Q: What is the starting design, and how does it sit on its target?

A: It is a 125-residue nanobody modelled against a histidine kinase N-terminal domain-containing protein from Carnobacterium. The structures, and every verdict on whether binding rises, falls or holds, come from computation rather than measurement.

The target sequence: MNQKIYDYLKKHDLEFIDYWVNEYYIHSNEHTLRASEKDYLIEYRKECLFLFQASLDTQMKKTNLSDICQGIGEDRAAMSTPFKEVYFNFFEYSKAMLEFLIQHKKEEKIAVSYEELLEYMLLVRKHETENSYAIYSGYMDYTFKAVL

The starting nanobody: QVQLQESGGGLVQAGGSLRLSCAASGGTSSLLGMGWFRQAPGKEREFVAASVSVLDTTYYADSVRGRFTISRDNAKNTVYLEMNSLKPEDTAVYYCAARRFFIYGYDKPSLYRFWGQGTQVTVSS

A model of the two together, with the target as the first chain:
């Protein structure tokens, strides 16, 4: 992983979480389903921050997030979150993170080339494949145990 | 698979203290949420406290906040519940519970996948 991108994202983690929540998540159906529950959005922000930091660390250390992602899938199934929402929110989150970086590059807040950003986007795509599979696997595992 | 073992229950006078332990074994690397629930005779199982290991975040039921403290030793995969200023209404079977991931729903038993067998706590007047 590119060290300049890693350092920038670690330093601006709360700013990215605010971007994701305010520009995307509050408009999602998942948020609508949960908006009336006490402290939901506060706890959701903590989850997002944890996942963001863990994701960056796995990219840097060449490890994976599979156990955590499987746990997220199980959690969403246990909460009766529709599978459609789990699916869309995962990819919208990934899109939002890359948009955040591109915008900050355009605003000259991060000193990286577009080639460096492209290489990072390919790394993100690799992790998306593994992480999305783990999430969906955890969701289905919980669902099948509830039937059996 | 994951197994949870509680210990440390017993009989204590009102105003006294106890420390419960819950050791997790078997595939514990993905256990991110651990907590305590209790069930008094004739009542529903209720939330007591929870800990999320990687965020060092703790949560408490209103009835125990300020009296009980949850802590976690990640090296031993063990969670502790220190109970101070105990009252007769704290009398219950205390259950350790765990889940692979969690932030929301820490007080909902249905979201915890793994459970211990329970340890009796009795607070006499």
């Amino acid at each position: 992983m590119n060290q300049k991108i890693y350092d920038y994202l670690k330093k601006h983690d709360l700013e990215f979480i605010d971007y994701w929540v305010n520009e995307y998540y509050i408009h999602s159906n998942e948020h609508t389903l949960r908006a009336s529950e006490k402290d939901y959005l506060i706890e959701y922000r903590k989850e997002c921050l944890f996942l963001f930091q863990a994701s960056l660390d796995t990219q840097m250390k060449k490890t994976n997030l599979s156990d955590i992602c499987q746990g997220i899938g199980e959690d969403r199934a246990a909460m009766s979150t529709p599978f459609k929402e789990v699916y869309f929110n995962f990819f919208e989150y990934s899109k939002a993170m890359l948009e955040f970086l591109i915008q900050h590059k355009k605003e000259e807040k991060i000193a990286v080339s577009y080639e460096e950003l492209l290489e990072y986007m390919l790394l993100v795509r690799k992790h998306e494949t593994e992480n999305s599979y783990a999430i969906y696997s955890g969701y289905m595992d919980y669902t099948f145990k509830a039937v059996l | 698979q994951v197994q949870l073992q509680e210990s440390g229950g017993g009989l204590v006078q009102a105003g006294g203290s106890l420390r419960l332990s819950c050791a997790a074994s078997g595939g514990t690397s993905s256990l991110l949420g651990m907590g305590w629930f209790r069930q008094a005779p004739g009542k529903e199982r209720e939330f007591v406290a929870a800990s999320v290991s990687v965020l060092d975040t703790t949560y408490y039921a209103d009835s125990v906040r300020g009296r009980f403290t949850i802590s976690r030793d990640n090296a031993k995969n063990t969670v502790y519940l220190e109970m101070n200023s105990l009252k007769p209404e704290d009398t219950a079977v205390y259950y350790c519970a765990a889940r692979r991931f969690f932030i929301y729903g820490y007080d909902k038993p249905s979201l915890y996948r793994f459970w211990g067998q329970g340890t009796q706590v009795t607070v006499s007047s």

Numbering is sequential along each chain, not an antibody scheme. The site is mostly helical and rich in acidic residues. From the binder's CDR3, Phe101 nestles among target Glu47, Phe50, Leu51, Ile68, Gly71 and Ile72, while Arg99, Arg100, Lys108 and Arg113 form salt bridges. CDR1 and CDR2 rest against target Glu43, Lys46, Phe50 and Asp67. Each round is compared with the reference, the best design so far.

Q: Would ordering p.Ser30Ile/p.Phe101Arg/p.Arg113Tyr give me a better binder than the start?

A: No, it is predicted to be worse, and it has no reliable pose. In the reference, binder Ser30 touches target Asp67, Phe101 fills a largely hydrophobic pocket, and Arg113 pairs with target Glu74 and Asp141. Burying a charge and removing salt bridges could both hurt, but their effects cannot be separated.

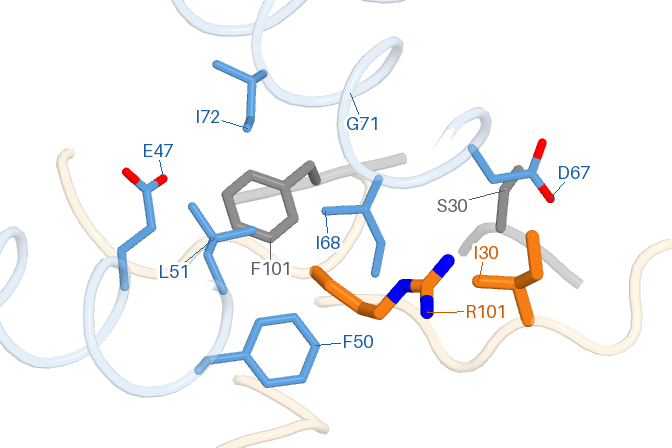
The p.Phe101Arg and p.Ser30Ile sites near target Phe50, Leu51, Asp67 and Ile68, with old side chains gray, new ones orange and target residues blue. Each close-up shows one of several predicted models, with close polar atoms joined by dashes; the description keeps to bonds found in a majority of the models.

Q: Imagine a version that differs only by p.Phe102Gly. How would its affinity compare?

A: Predicted affinity is higher, and this becomes the reference. Both residues at this CDR3 position only graze target Asp75, so contacts do not explain the gain. Glycine may let the loop settle more comfortably.

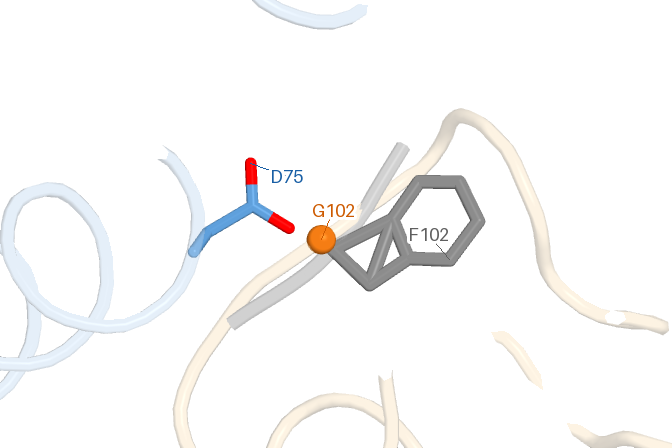
The p.Phe102Gly site beside target Asp75.

Q: Is the p.Gly105Leu variant worse at binding than the reference?

A: No, it is predicted to be better and is carried forward. Binder Gly105 has no lasting contact, whereas leucine reaches from CDR3 to target Glu37 and Met79. Binder Tyr104 loses Glu37, but Arg100 gains a salt bridge and a hydrogen bond with target Asp67. Nonpolar packing against methionine is a plausible benefit.

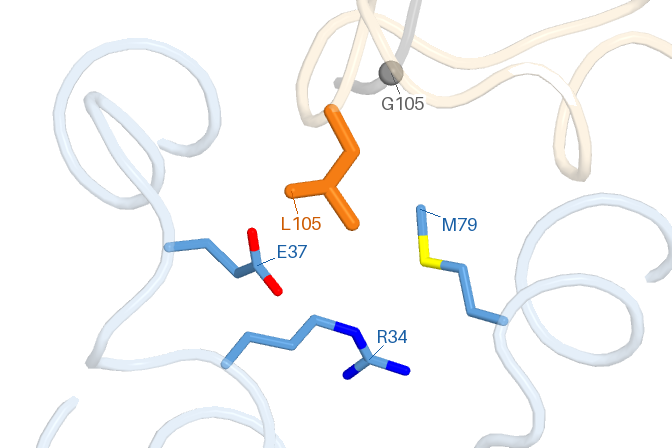
The p.Gly105Leu site with target Arg34, Glu37 and Met79.

Q: Should I prioritize p.Leu111Val?

A: There is no particular reason to; predicted binding is about the same, so the reference stays. In CDR3, leucine touches target Ala78 and Met79, and the shorter valine keeps only Met79. With hydrogen bonds both gained and lost elsewhere, the extra reach seems dispensable.

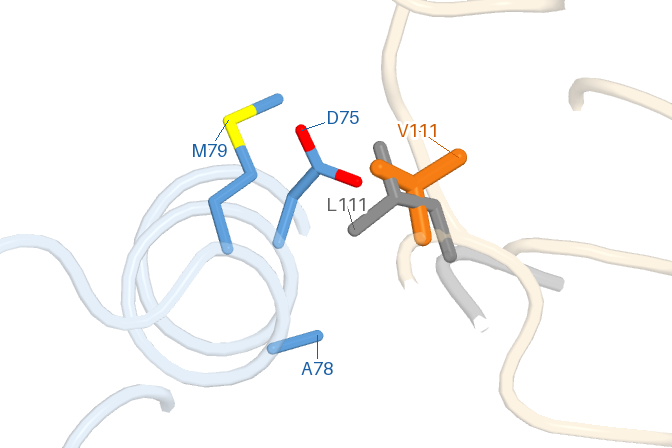
The p.Leu111Val site near target Asp75, Ala78 and Met79.

Q: Would ordering p.Val52Ile/p.Tyr104Pro/p.Leu111Val get me a better binder?

A: Yes, by prediction, and all three mutations enter the reference. Position 52 in CDR2 makes no consistent contact either way, and Val111 only brushes the target. In CDR3, Pro104 keeps the tyrosine's packing against target Tyr40, Glu43, Tyr44 and Glu47 but gives up Arg76 and Met79. The backbone of binder Ile103 gains a hydrogen bond to Glu47. Proline may brace the loop, though no single mutation can be credited.

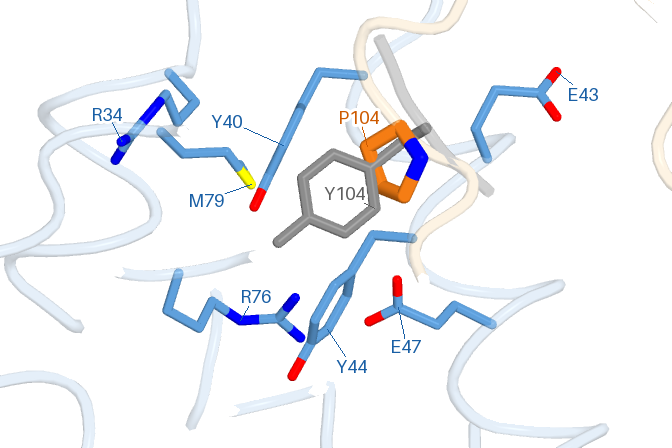
The p.Tyr104Pro site among target Tyr40, Glu43, Tyr44, Glu47, Arg76 and Met79.

Q: Suppose the only change is p.Arg99Asn. How does affinity compare?

A: It is predicted to be far lower, so Arg99 stays. This CDR3 residue's salt bridge to target Asp75 becomes a neutral hydrogen bond, and binder Ile103 loses contacts with target Glu43, Lys46 and Glu47. The long, charged side chain probably helps anchor the whole loop.

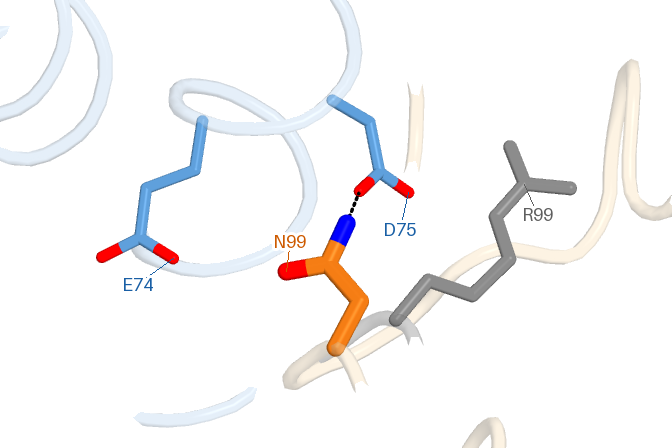
The p.Arg99Asn site beside target Glu74 and Asp75.

Q: Does p.Leu55Met bind worse than the reference?

A: No, the two are predicted to be comparable, and leucine is retained. In CDR2, Leu55 lies against target Lys46, while methionine lightly touches Lys46, Leu49 and Phe50. Either nonpolar side chain seems adequate here.

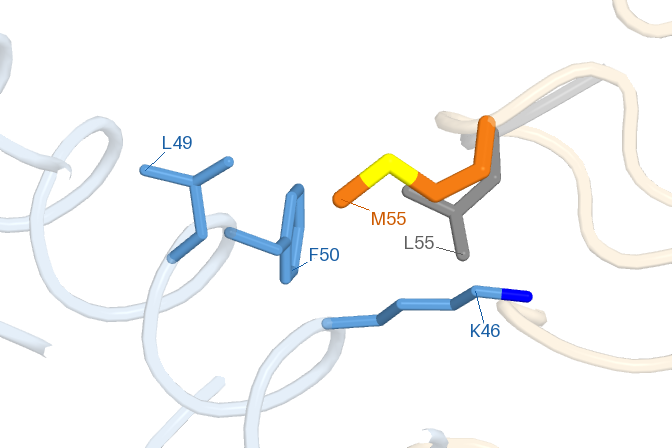
The p.Leu55Met site near target Lys46, Leu49 and Phe50.

Q: Should p.Pro104Arg be a priority?

A: Yes, predicted binding rises, and it becomes the reference. Proline offers only packing. Arginine forms salt bridges with target Glu37 and Glu43, hydrogen-bonds to the backbone of Lys38, and lies against Tyr40 and Met79. The pose shifts, bringing binder Leu32 onto target Phe50 and Ile68, while binder Tyr59 loses its hydrogen bonds. A long, positive side chain appears well matched to this acidic corner.

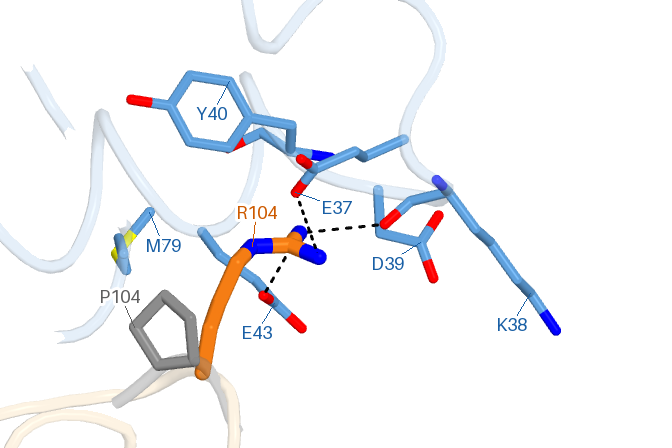
The p.Pro104Arg site with target Glu37, Lys38, Tyr40, Glu43 and Met79, the old binder laid onto the new pose.

Q: Would I get a better binder by ordering p.Arg104Tyr?

A: No, a far worse one in the predictions, so arginine stays. Tyrosine packs broadly and hydrogen-bonds to target Glu30 and Arg76, but the salt bridges to Glu37 and Glu43 disappear. The pose moves, and binder Leu32 leaves target Phe50 and Ile68. Broad packing apparently cannot replace the charge pairing and the pose that accompanies it.

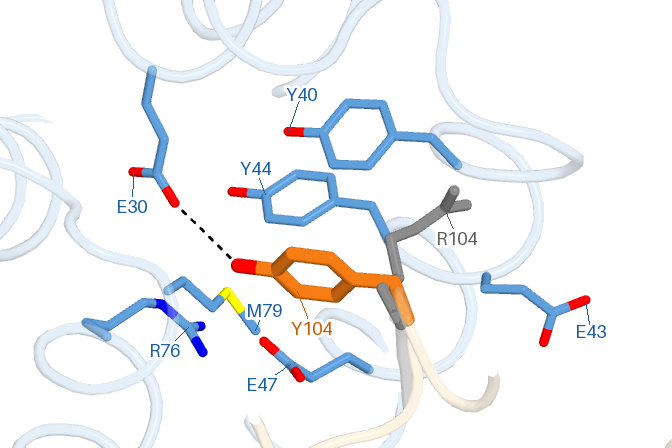
The p.Arg104Tyr site among target Glu30, Tyr40, Glu43, Tyr44 and Arg76, the old binder laid onto the new pose.

Q: Picture the reference with p.Val54Glu/p.Phe101Gln/p.Arg104Tyr. What happens to affinity?

A: Predicted affinity falls, and the reference stands. Tyr104 again gives up the salt bridges, and the pose shifts. In CDR2, Glu54 keeps valine's contact with target Phe50 but loses Glu47, a like charge. Binder Gln101 still touches target Ile68, Gly71 and Ile72 but not Glu47 or Leu51. The predicted loss is smaller than with p.Arg104Tyr alone, so the other two mutations cannot be blamed on this evidence.

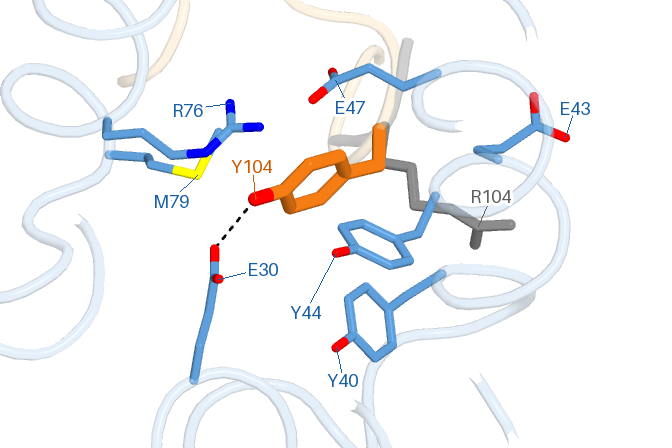
The p.Arg104Tyr site in this combination, with target Glu30, Tyr40, Glu43 and Arg76, the old binder laid onto the new pose.

Q: Is p.Val111Thr a worse binder than the reference?

A: Yes, it is predicted to be worse and is dropped. Binder Val111 skims target Ala78 and Tyr142. Threonine sits against Ala78, but binder Arg99 loses its salt bridge to target Asp75. The added hydroxyl may unsettle that nearby anchor.

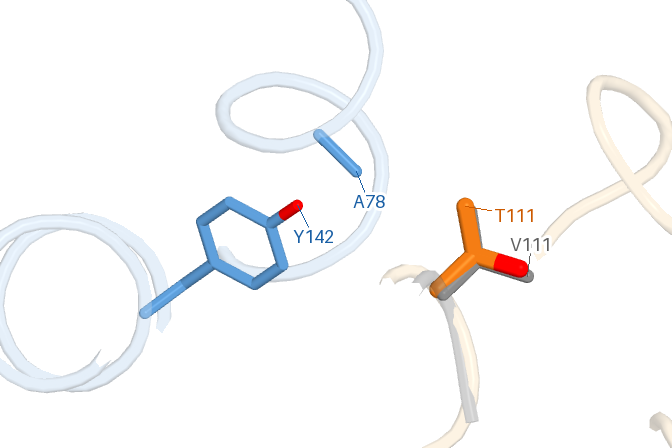
The p.Val111Thr site beside target Ala78 and Tyr142.

Q: Should I put p.Ser30Val high on my list?

A: Not especially; predicted binding is roughly unchanged, so serine remains. This CDR1 residue already touches target Asp67. Valine adds a backbone hydrogen bond to it and packing against Ile68, but the added contacts bring no clear benefit.

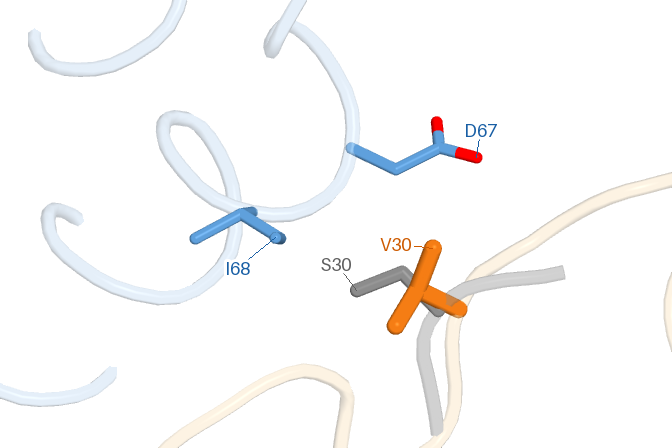
The p.Ser30Val site with target Asp67 and Ile68.

Q: Would ordering p.Ser29Val improve on what I have?

A: No, it is expected to bind worse and is not kept. In CDR1, Ser29 just reaches target Asp67, while valine makes no lasting contact. Binder Leu32 also loses target Phe50 and Ile68, suggesting that the branched side chain disturbs the loop's placement.

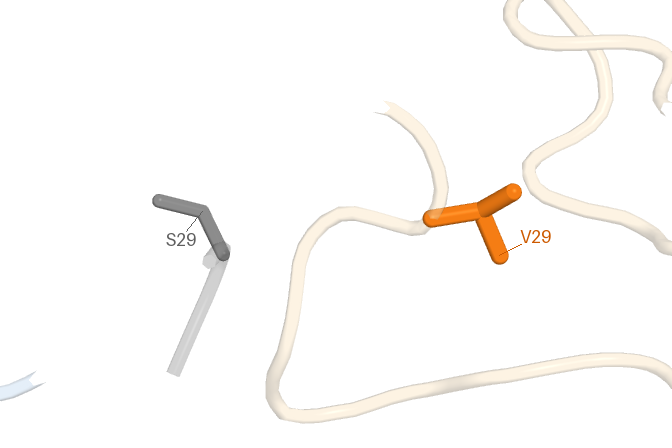
The p.Ser29Val site, the old binder laid onto the new pose, with no target residue close enough to draw.

Q: Imagine p.Tyr59His/p.Phe101Met/p.Tyr112Gly. How would its affinity compare?

A: Predicted affinity is far lower, so the reference holds. No dependable pose emerges. In the reference, Tyr59 in CDR2 grazes target Glu43, Tyr112 in CDR3 makes no regular contact, and Phe101 fills its pocket. Losing that ring is a likely cause, but glycine at 112 could also loosen the loop.

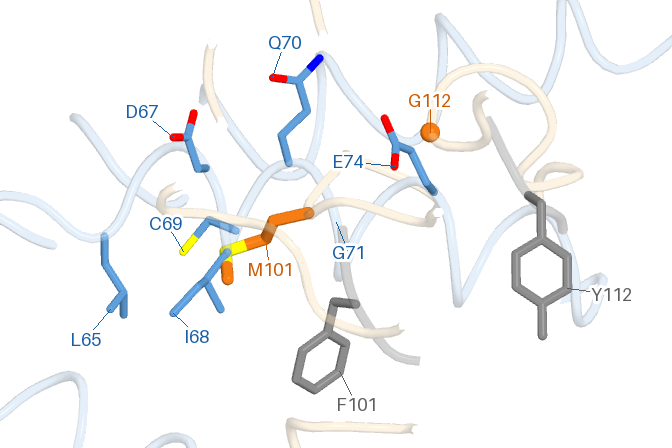
The p.Phe101Met and p.Tyr112Gly sites with target Asp67, Ile68, Gly71 and Glu74, the variant laid onto the earlier pose.

Q: Is p.Phe101Thr worse at binding?

A: Yes, far worse by prediction, and it is set aside. Binder Phe101 spans target Glu47, Leu51, Ile68, Gly71 and Ile72, and with threonine there is no trustworthy pose. This mutation stands alone, so the loss traces to position 101. A short, polar side chain presumably leaves the pocket underfilled.

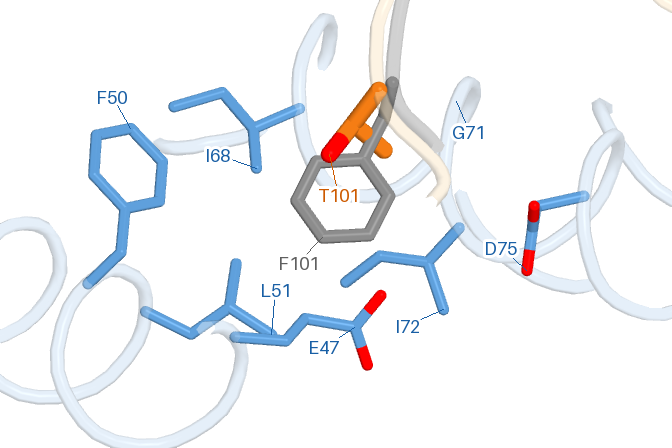
The p.Phe101Thr site among target Glu47, Phe50, Leu51, Ile68, Gly71 and Ile72.

Q: Should I prioritize p.Leu55His/p.Arg99Lys/p.Phe101Leu?

A: No, predicted binding falls sharply, and the reference stays. The mutations alter binder Leu55 against target Glu43 and Lys46, Arg99 paired with Asp75, and Phe101 in the pocket. Lysine keeps the charge and leucine the hydrophobicity, yet no convincing pose results. Shape may matter too, though the responsible mutation is unknown.

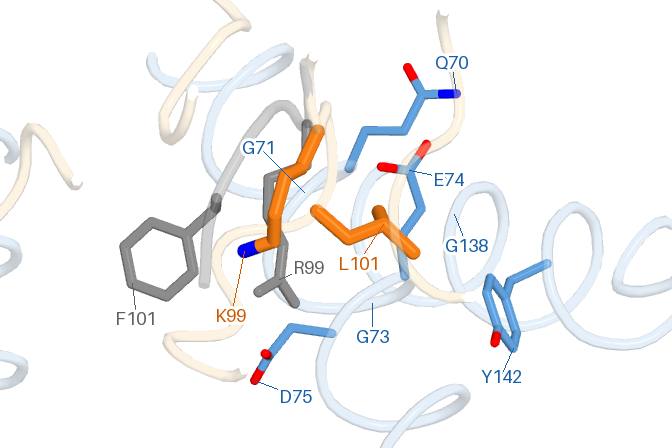
The p.Phe101Leu and p.Arg99Lys sites near target Gly71, Glu74 and Asp75, the variant laid onto the earlier pose.

Q: Which design comes out best overall?

A: The reference from round 8, which differs from the start by p.Val52Ile/p.Phe102Gly/p.Tyr104Arg/p.Gly105Leu/p.Leu111Val. It is predicted to bind far better than the start, with a confidently modelled interface.

Its sequence: QVQLQESGGGLVQAGGSLRLSCAASGGTSSLLGMGWFRQAPGKEREFVAASISVLDTTYYADSVRGRFTISRDNAKNTVYLEMNSLKPEDTAVYYCAARRFGIRLYDKPSVYRFWGQGTQVTVSS

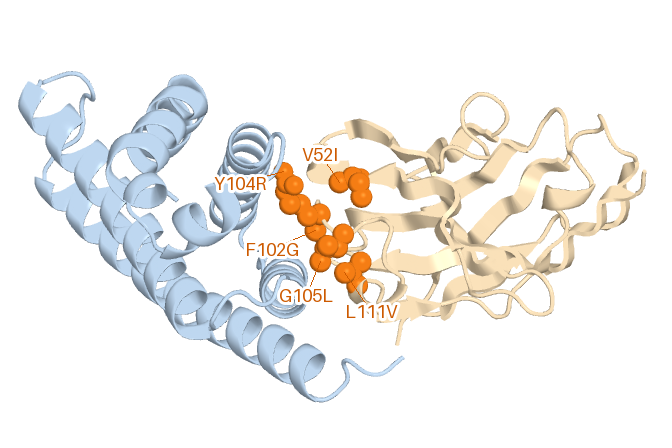
The final complex, with the target pale blue, the binder pale orange and side chains that differ from the start as orange spheres.

Q: What does this target want from a binder?

A: The predictions favor a CDR3 with a hydrophobic anchor flanked by positive charges. Binder Phe101 fills the pocket at target Leu51, Ile68 and Ile72. Arg99 pairs with target Asp75, Arg104 with Glu37 and Glu43, and Arg100 and Arg113 with Glu74. They also favor glycine at binder position 102, leucine at 105 against target Met79, and a nonpolar residue at 111. Binder Leu32, Val54, Leu55 and Ile103 supply supporting packing, while positions 30 and 55 tolerate the modest swaps tried.

They argue against neutral replacements for Arg99 or Arg104, a small polar residue at 101, threonine at 111 and valine at 29. Extra contacts alone do not ensure a predicted gain, especially when they displace a salt bridge or pull a loop away from the target.